Interviewer: The target is an Arm DNA-binding domain-containing protein from Gammaproteobacteria, possibly just one domain of it: MALSDTKLRGLYGKPYSGPAEITEGDGLSVRITPAGTITFQYRYRWNGKPVRLTVGRYPSTSLKYARVIVGEMRALYM

The starting binder is an antibody Fv: VH: EVKLLESGPGLVQPSQTLSLTCTVSGFSSTIYVDSWVRQPPGKGLEWIAAIVWWGKELYNSALKSRLSINRDTSKSQVFLKMNSLQTEDTAIYFCTRYEIPNFRFYWGPGTMVTVSS VL: DIQMTQSPPSLSASLGDKVTITCQASQDISIVLAWYQQKPGKAPRQLIRYASVLMLGTPSRFSGSGSGRDFSFSISNVASEDIASYYCLQTRKLLTFGAGTKLEIK

A model of the two together, with the target as the first chain:
């Protein structure tokens, strides 16, 4: 399921009652608070356990750059 | 905010093993790559080795047979060993931390290593 | 390993000129490329991240562009403080520096 800049712009800074996490695939997801704060995360498994690392906050980190950052982390993890 | 400081022997003889230490201080992202980079006098920058945040060691393939990188996370130190030194290994050796989320590099001032009889 | 071919190895410019330096990657590296300035006796200073994004404190006369395998770095209105060596660095797969470009002012 892909994210879009339009979707994130529509959610940012607004009251939010949907799922706290929206995944894109390849380990990238966003975490959204009830206040509309949006955080990009990289999710992977380490020793069988899930790990989530914060890679940036929308809008100071764009979706484009969040995807690049996660791509680098995937290359170094694998 | 992040500061790195290299320490090493200065002058060493050919065939000896180089041991370098990088001490990292200050607050940093938890997603990083620590590297050693060298620069022979008057020449360009050459990446040597790295250790990523979860412990994977990476090496320049041309030098790999002579290199070992490791760390002591409790002391925030990164170590480099290079075996079988030759005069061509004379260089300034830098350590650097690459914070992946920011694509941001912090550099130490470098330490000069001279390999001479 | 990814090779970075940087051109030219040296440049001579007059004050106020525009100069351009290129780097070509042996493989697709997306936009995962940085540009560095290094003055004699100093550690390298990062000027640009992600091929085109200026680091905080980088003067606007510096610019970068490109993606994939072909990248350019330009200095508009070259000033005397721009005398330095310039390097590209890819970090998509391990780390590889270009061979460097020495900029001199005539």
């Amino acid at each position: 399921m892909a994210l879009s800049d339009t979707k994130l712009r529509g959610l940012y800074g607004k009251p939010y009652s949907g799922p706290a996490e929206i995944t894109e695939g390849d380990g990238l997801s966003v975490r959204i608070t009830p206040a509309g704060t949006i955080t990009f995360q990289y999710r992977y498994r380490w020793n069988g356990k899930p790990v989530r690392l914060t890679v940036g906050r929308y809008p100071s980190t764009s979706l484009k750059y969040a995807r690049v950052i996660v791509g680098e982390m995937r290359a170094l993890y694998m | 905010e992040v500061k790195l400081l290299e320490s090493g022997p200065g002058l060493v003889q050919p065939s000896q093993t180089l041991s370098l230490t990088c001490t990292v201080s200050g607050f940093s992202s938890t997603i990083y790559v620590d590297s050693w980079v060298r620069q022979p006098p008057g020449k360009g920058l050459e990446w040597i080795a790295a250790i990523v945040w979860w412990g994977k060691e990476l090496y320049n393939s041309a030098l790999k047979s002579r290199l070992s990188i490791n760390r002591d996370t409790s002391k925030s130190q990164v170590f480099l060993k290079m075996n079988s030194l030759q005069t061509e290994d004379t260089a300034i050796y830098f350590c650097t931390r690459y914070e992946i989320p920011n694509f941001r590099f912090y550099w130490g001032p470098g330490t000069m290593v001279t390999v001479s009889s | 390993d990814i090779q970075m071919t940087q051109s030219p190895p040296s440049l001579s410019a007059s004050l106020g000129d525009k100069v351009t330096i290129t780097c070509q990657a042996s493989q697709d590296i997306s936009i995962v490329l940085a540009w560095y300035q290094q003055k004699p006796g100093k550690a390298p200073r990062q000027l640009i991240r992600y091929a085109s994004v200026l680091m905080l404190g980088t003067p606007s006369r510096f610019s970068g562009s490109g993606s994939g395998r072909d990248f350019s770095f330009s200095i508009s209105n070259v000033a005397s403080e721009d005398i330095a060596s310039y390097y590209c660095l890819q970090t998509r797969k391990l780390l590889t520096f270009g061979a460097g470009t020495k900029l001199e002012i005539k």

Where do they meet?

Designer: On a largely hydrophobic face spanning the target's strand residues Trp46, Leu53 and Val55 and its helical stretch from Tyr65 to Tyr77, which includes acidic Glu72. Binder residues take H: or L: for heavy or light chain, numbered sequentially along each; unprefixed residues are the target's. Every structure and binding outcome here is computed, not measured.

Interviewer: Does H:p.Trp53Leu + H:p.Leu58Asn push affinity up or down?

Designer: Down, by prediction. In CDR-H2, H:Trp53 rests against Leu53 and Met73, while leucine makes no lasting contact. H:58 also loses its faint touch on Leu76. Losing the broad ring probably matters, and the starting design remains the baseline.

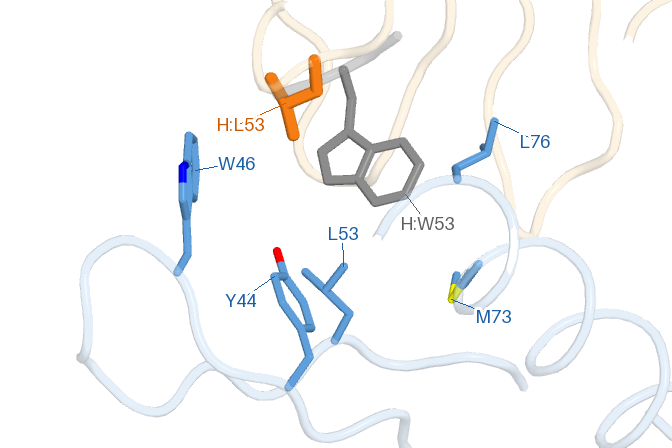
H:p.Trp53Leu near Leu53 and Met73, with the old side chain gray, the new one orange and target residues blue. The close-ups each come from a single predicted structure, whose polar contacts are dashed; only those that persist from model to model count as bonds in the text.

Interviewer: After H:p.Trp54Phe + H:p.Tyr98His, does the binder attach better?

Designer: Yes, it is predicted to, and both replacements enter the baseline. Phenylalanine keeps the packing against aromatic Trp46 and Tyr77, and H:Trp53 gains a hydrogen bond to Tyr44. In CDR-H3, histidine gives up tyrosine's hydrogen bond to Glu72. The smaller ring at H:54 may fit better, but neither replacement is isolated.

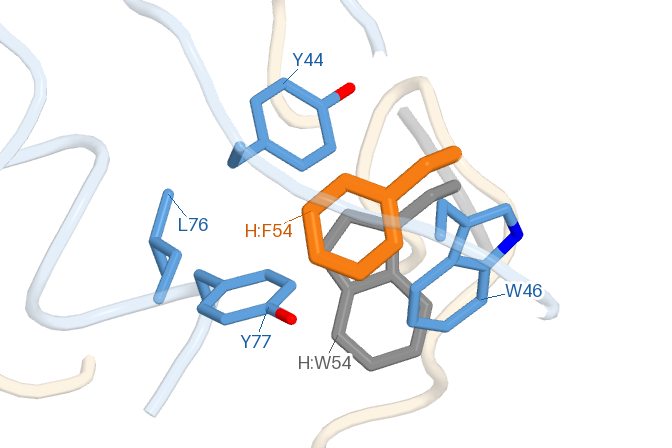
H:p.Trp54Phe with Tyr44, Trp46 and Tyr77.

Interviewer: Is H:p.Pro101Val + L:p.Val53Phe predicted to be the better binder?

Designer: No, comparable, so the baseline stays. Valine lies against Val55 and Ile69, which proline only grazes, while L:53 in CDR-L2 loses its light touch on Tyr65. The added packing brings no clear benefit.

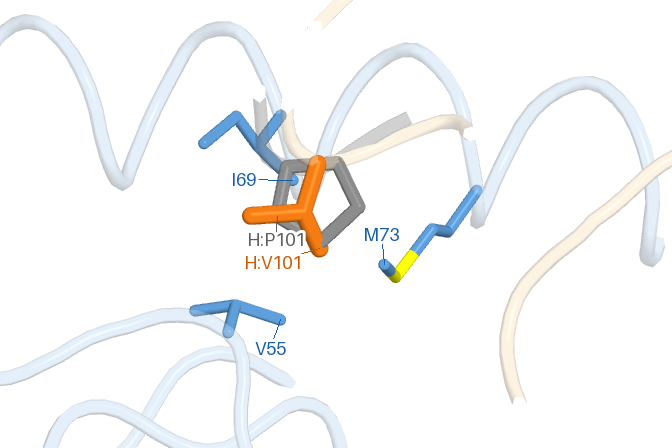
H:p.Pro101Val with Val55 and Ile69.

Interviewer: Would H:p.Phe54Trp + L:p.Tyr50Lys hurt the grip?

Designer: Yes, severely in the prediction. The complex cannot be placed reliably, so the new contacts are unknown. Tryptophan is tolerated at H:54 in the starting design, which casts suspicion on lysine replacing the ring that covers Tyr65 and Val68.

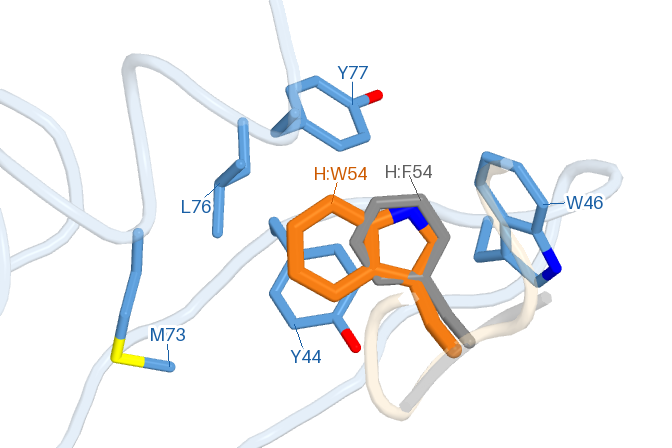
H:p.Phe54Trp, overlaid on the baseline's pose, near Trp46 and Tyr77.

Interviewer: Imagine changing only L:p.Val32Ala + L:p.Leu95Tyr. How would affinity compare?

Designer: Higher, as modelled, making this the baseline. In CDR-L1, valine presses on Glu72, whereas alanine just brushes it and Val68. H:Ile100 also leaves Glu72, and L:95 has no stable contact either way. Less crowding of the carboxylate might help, but the contacts don't settle it.

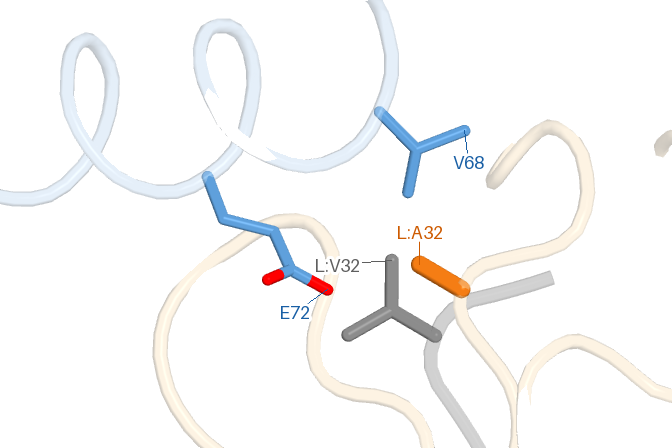
L:p.Val32Ala with Val68 and Glu72.

Interviewer: Which way does H:p.Ile31His + H:p.Ile100Thr move affinity?

Designer: Sharply down, in the prediction. In CDR-H1, histidine keeps Leu53 and hydrogen-bonds to Tyr44, but abandons Val55 and Met73. Threonine keeps Met73 and loses Ile69. Polar side chains seem poor partners for this greasy patch.

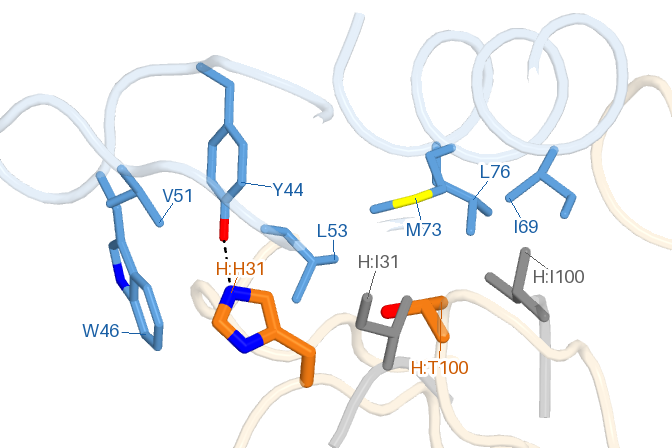
H:p.Ile31His + H:p.Ile100Thr with Tyr44, Leu53, Ile69 and Met73.

Interviewer: Does L:p.Ile31Trp + L:p.Thr91Asn improve attachment?

Designer: No, predicted attachment is weaker. L:Ile31 lies across Lys64, Tyr65 and Val68, and tryptophan misses Tyr65. Asparagine in CDR-L3 preserves threonine's hydrogen bond to Glu72, so the bulky ring is the likelier cause.

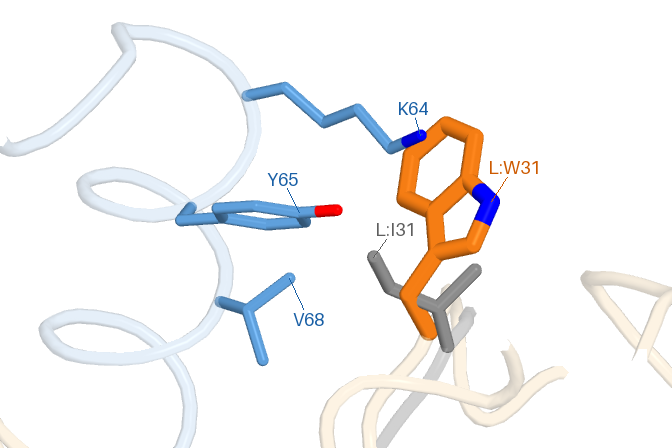
L:p.Ile31Trp with Lys64, Tyr65 and Val68.

Interviewer: Is H:p.Pro101Arg + L:p.Ser52Asp the better binder?

Designer: Yes, predicted better, and both join the baseline. Arginine retains the Val55 packing and adds a hydrogen bond to Thr54's backbone, which suits a long side chain with a polar tip. L:52 makes no persistent contact before or after, so arginine is the plausible, though unproven, contributor.

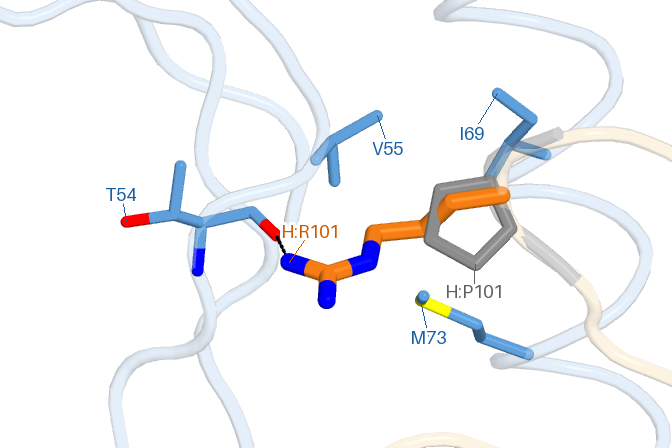
H:p.Pro101Arg with Thr54 and Val55.

Interviewer: Would H:p.Arg101Val + L:p.Ile31Tyr weaken the hold?

Designer: Yes, it is expected to. Valine still meets Val55, but its side chain cannot hydrogen-bond to Thr54. Tyrosine keeps Lys64 and Val68 while losing Tyr65. Either loss could be responsible.

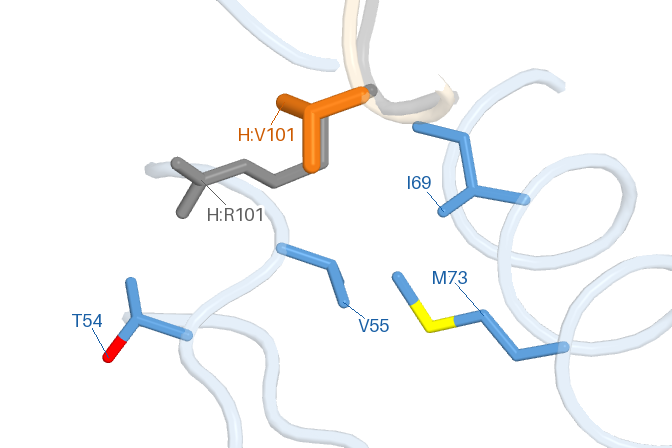
H:p.Arg101Val with Thr54 and Val55.

Interviewer: How would a version with H:p.Trp53Met + H:p.Phe103Asn compare?

Designer: Lower in computed affinity. Methionine trades packing on Leu53 and Met73 for a hydrogen bond from its backbone to Tyr77, and H:103 loses its slight contact with Glu72. H:Phe54 also slips off Trp46 and Tyr77, suggesting that tryptophan helps seat the whole loop.

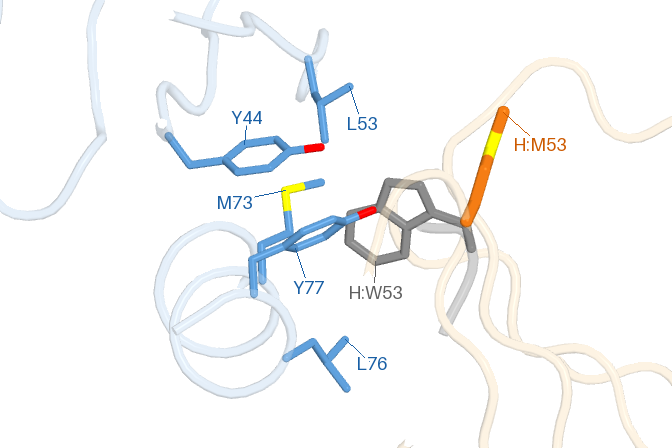
H:p.Trp53Met with Leu53, Met73 and Tyr77.

Interviewer: Up or down for H:p.Phe54Arg + L:p.Ile31Tyr?

Designer: Far down, as modelled. Arginine only skims Tyr44, Trp46 and Val51, giving up the aromatic packing, and H:Trp53 loses Met73. L:Tyr31 again misses Tyr65. The earlier design containing it falls less, which points toward the arginine.

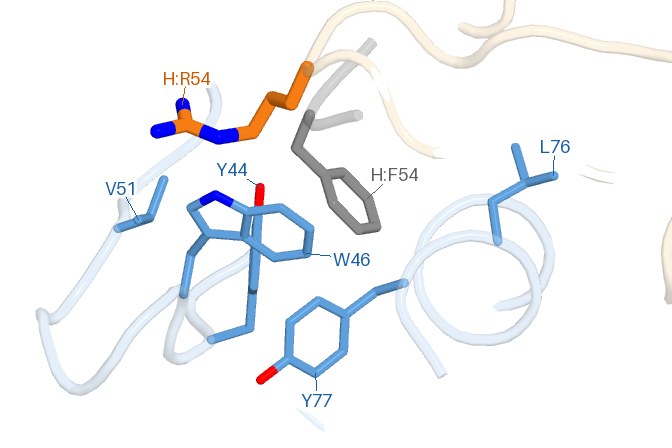
H:p.Phe54Arg with Tyr44, Trp46, Val51 and Tyr77.

Interviewer: Does the binder attach better after H:p.His98Thr + L:p.Arg92Gly?

Designer: No, much less well by prediction. Threonine loses histidine's faint contact with Glu72. L:Arg92 lies over Gly71, where the helix has no side chain, and glycine can hardly cover that spot. H:Ile31 loses Met73 too, so both loops may help position the binder.

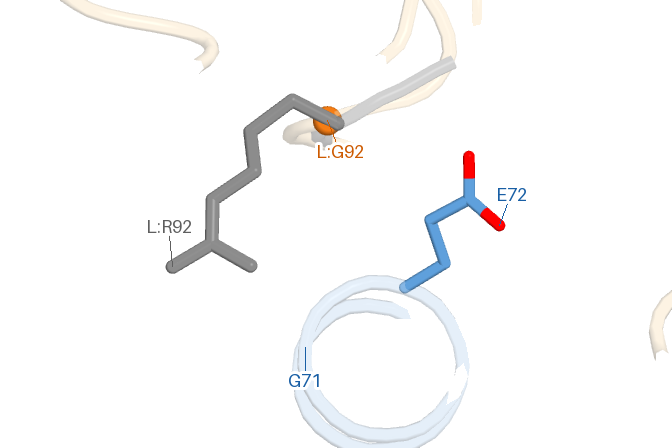
L:p.Arg92Gly with Gly71 and Glu72.

Interviewer: Is H:p.Phe54Tyr + L:p.Ile31Phe predicted to bind better?

Designer: No, far worse. Tyrosine keeps Trp46 but exchanges packing on Tyr77 for hydrogen bonds to the backbone of Leu76 and Tyr77, while H:Trp53 loses Met73. L:Phe31 misses Tyr65. The new bonds apparently don't repay the lost packing.

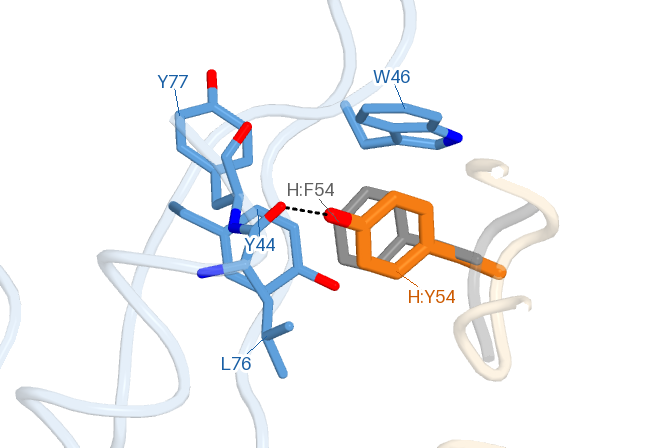
H:p.Phe54Tyr with Trp46, Leu76 and Tyr77.

Interviewer: Would H:p.Lys56Trp + L:p.Arg92Thr hurt the grip?

Designer: Yes, modelled binding weakens. In CDR-H2, lysine hydrogen-bonds to the backbone of Leu76, Tyr77 and Met78, and its positive charge suits the helix's end. Tryptophan swaps that for packing on Trp46 and Tyr77. Threonine only grazes Gly71, Glu72 and Ala75, so both replacements may cost something.

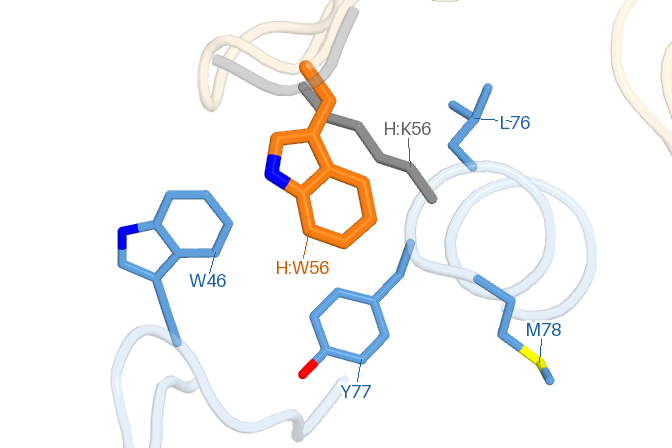
H:p.Lys56Trp with Trp46, Leu76, Tyr77 and Met78.

Interviewer: Suppose the only difference is H:p.His98Arg + L:p.Ser30Trp. How does affinity compare?

Designer: It is predicted to be lower. Arginine forms a salt bridge with Glu72, and tryptophan covers Lys64, Arg67 and Val68, where serine just brushes Val68. But L:Thr91 loses its bond to Glu72, L:Arg92 leaves Gly71 and H:Lys56 loses its bond to Tyr77. The new contacts seem to displace established ones.

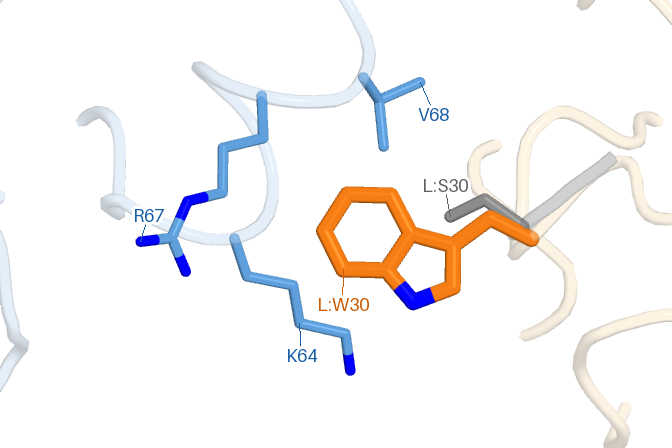
L:p.Ser30Trp with Lys64, Arg67 and Val68.

Interviewer: Does H:p.Arg101Val + L:p.Ile31Phe raise or lower affinity?

Designer: It lowers the predicted affinity. The Thr54 bond and the Tyr65 contact both go again. L:Phe31 also appears in the steeper fall with H:Tyr54, which suggests that the tyrosine carries its own cost.

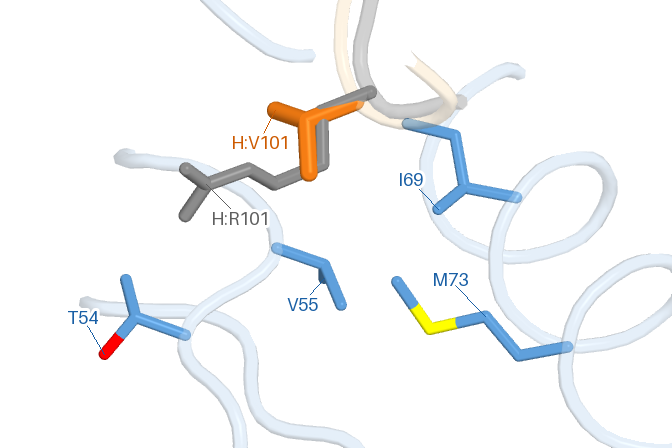
H:p.Arg101Val with Thr54, Val55 and Ile69.

Interviewer: Which design comes out best overall?

Designer: The one carrying H:p.Trp54Phe + H:p.Tyr98His + H:p.Pro101Arg + L:p.Val32Ala + L:p.Ser52Asp + L:p.Leu95Tyr. It is predicted to bind far better than the start, with a confidently modelled interface.

Its sequence is: VH: EVKLLESGPGLVQPSQTLSLTCTVSGFSSTIYVDSWVRQPPGKGLEWIAAIVWFGKELYNSALKSRLSINRDTSKSQVFLKMNSLQTEDTAIYFCTRHEIRNFRFYWGPGTMVTVSS VL: DIQMTQSPPSLSASLGDKVTITCQASQDISIALAWYQQKPGKAPRQLIRYADVLMLGTPSRFSGSGSGRDFSFSISNVASEDIASYYCLQTRKLYTFGAGTKLEIK

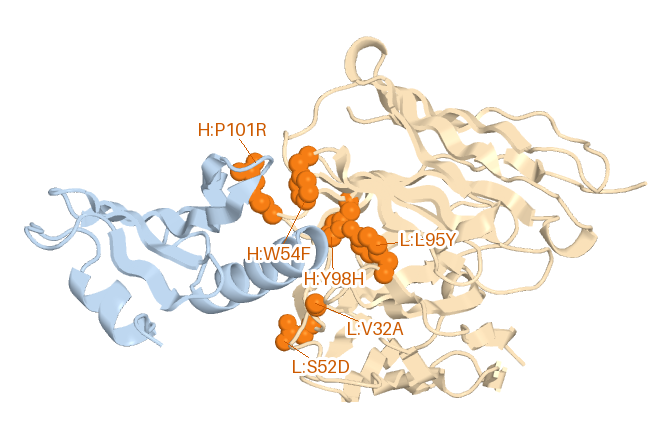
The whole final complex, target pale blue and binder pale orange, with side chains that differ from the start as orange spheres.

Interviewer: What does this target want from a binder?

Designer: The predictions favor a hydrophobic core: H:Ile31 and H:Trp53 on Leu53 and Met73, H:Ile100 on Met73, H:Val52 on Leu76, and H:Phe54 against Trp46 and Tyr77. Along the helix they favor branched L:Ile31 and aromatic L:Tyr50 on Tyr65 and Val68, with L:Thr91 bonding to Glu72. Long basic side chains suit the edges: H:Arg101 at Thr54's backbone, H:Lys56 at the helix's end and L:Arg92 over Gly71.

They disfavor polar replacements in the core, rings at L:31, smaller side chains at H:53 or L:92, and new bonds that displace existing contacts. Because the replacements come in pairs, each single-position preference remains an inference.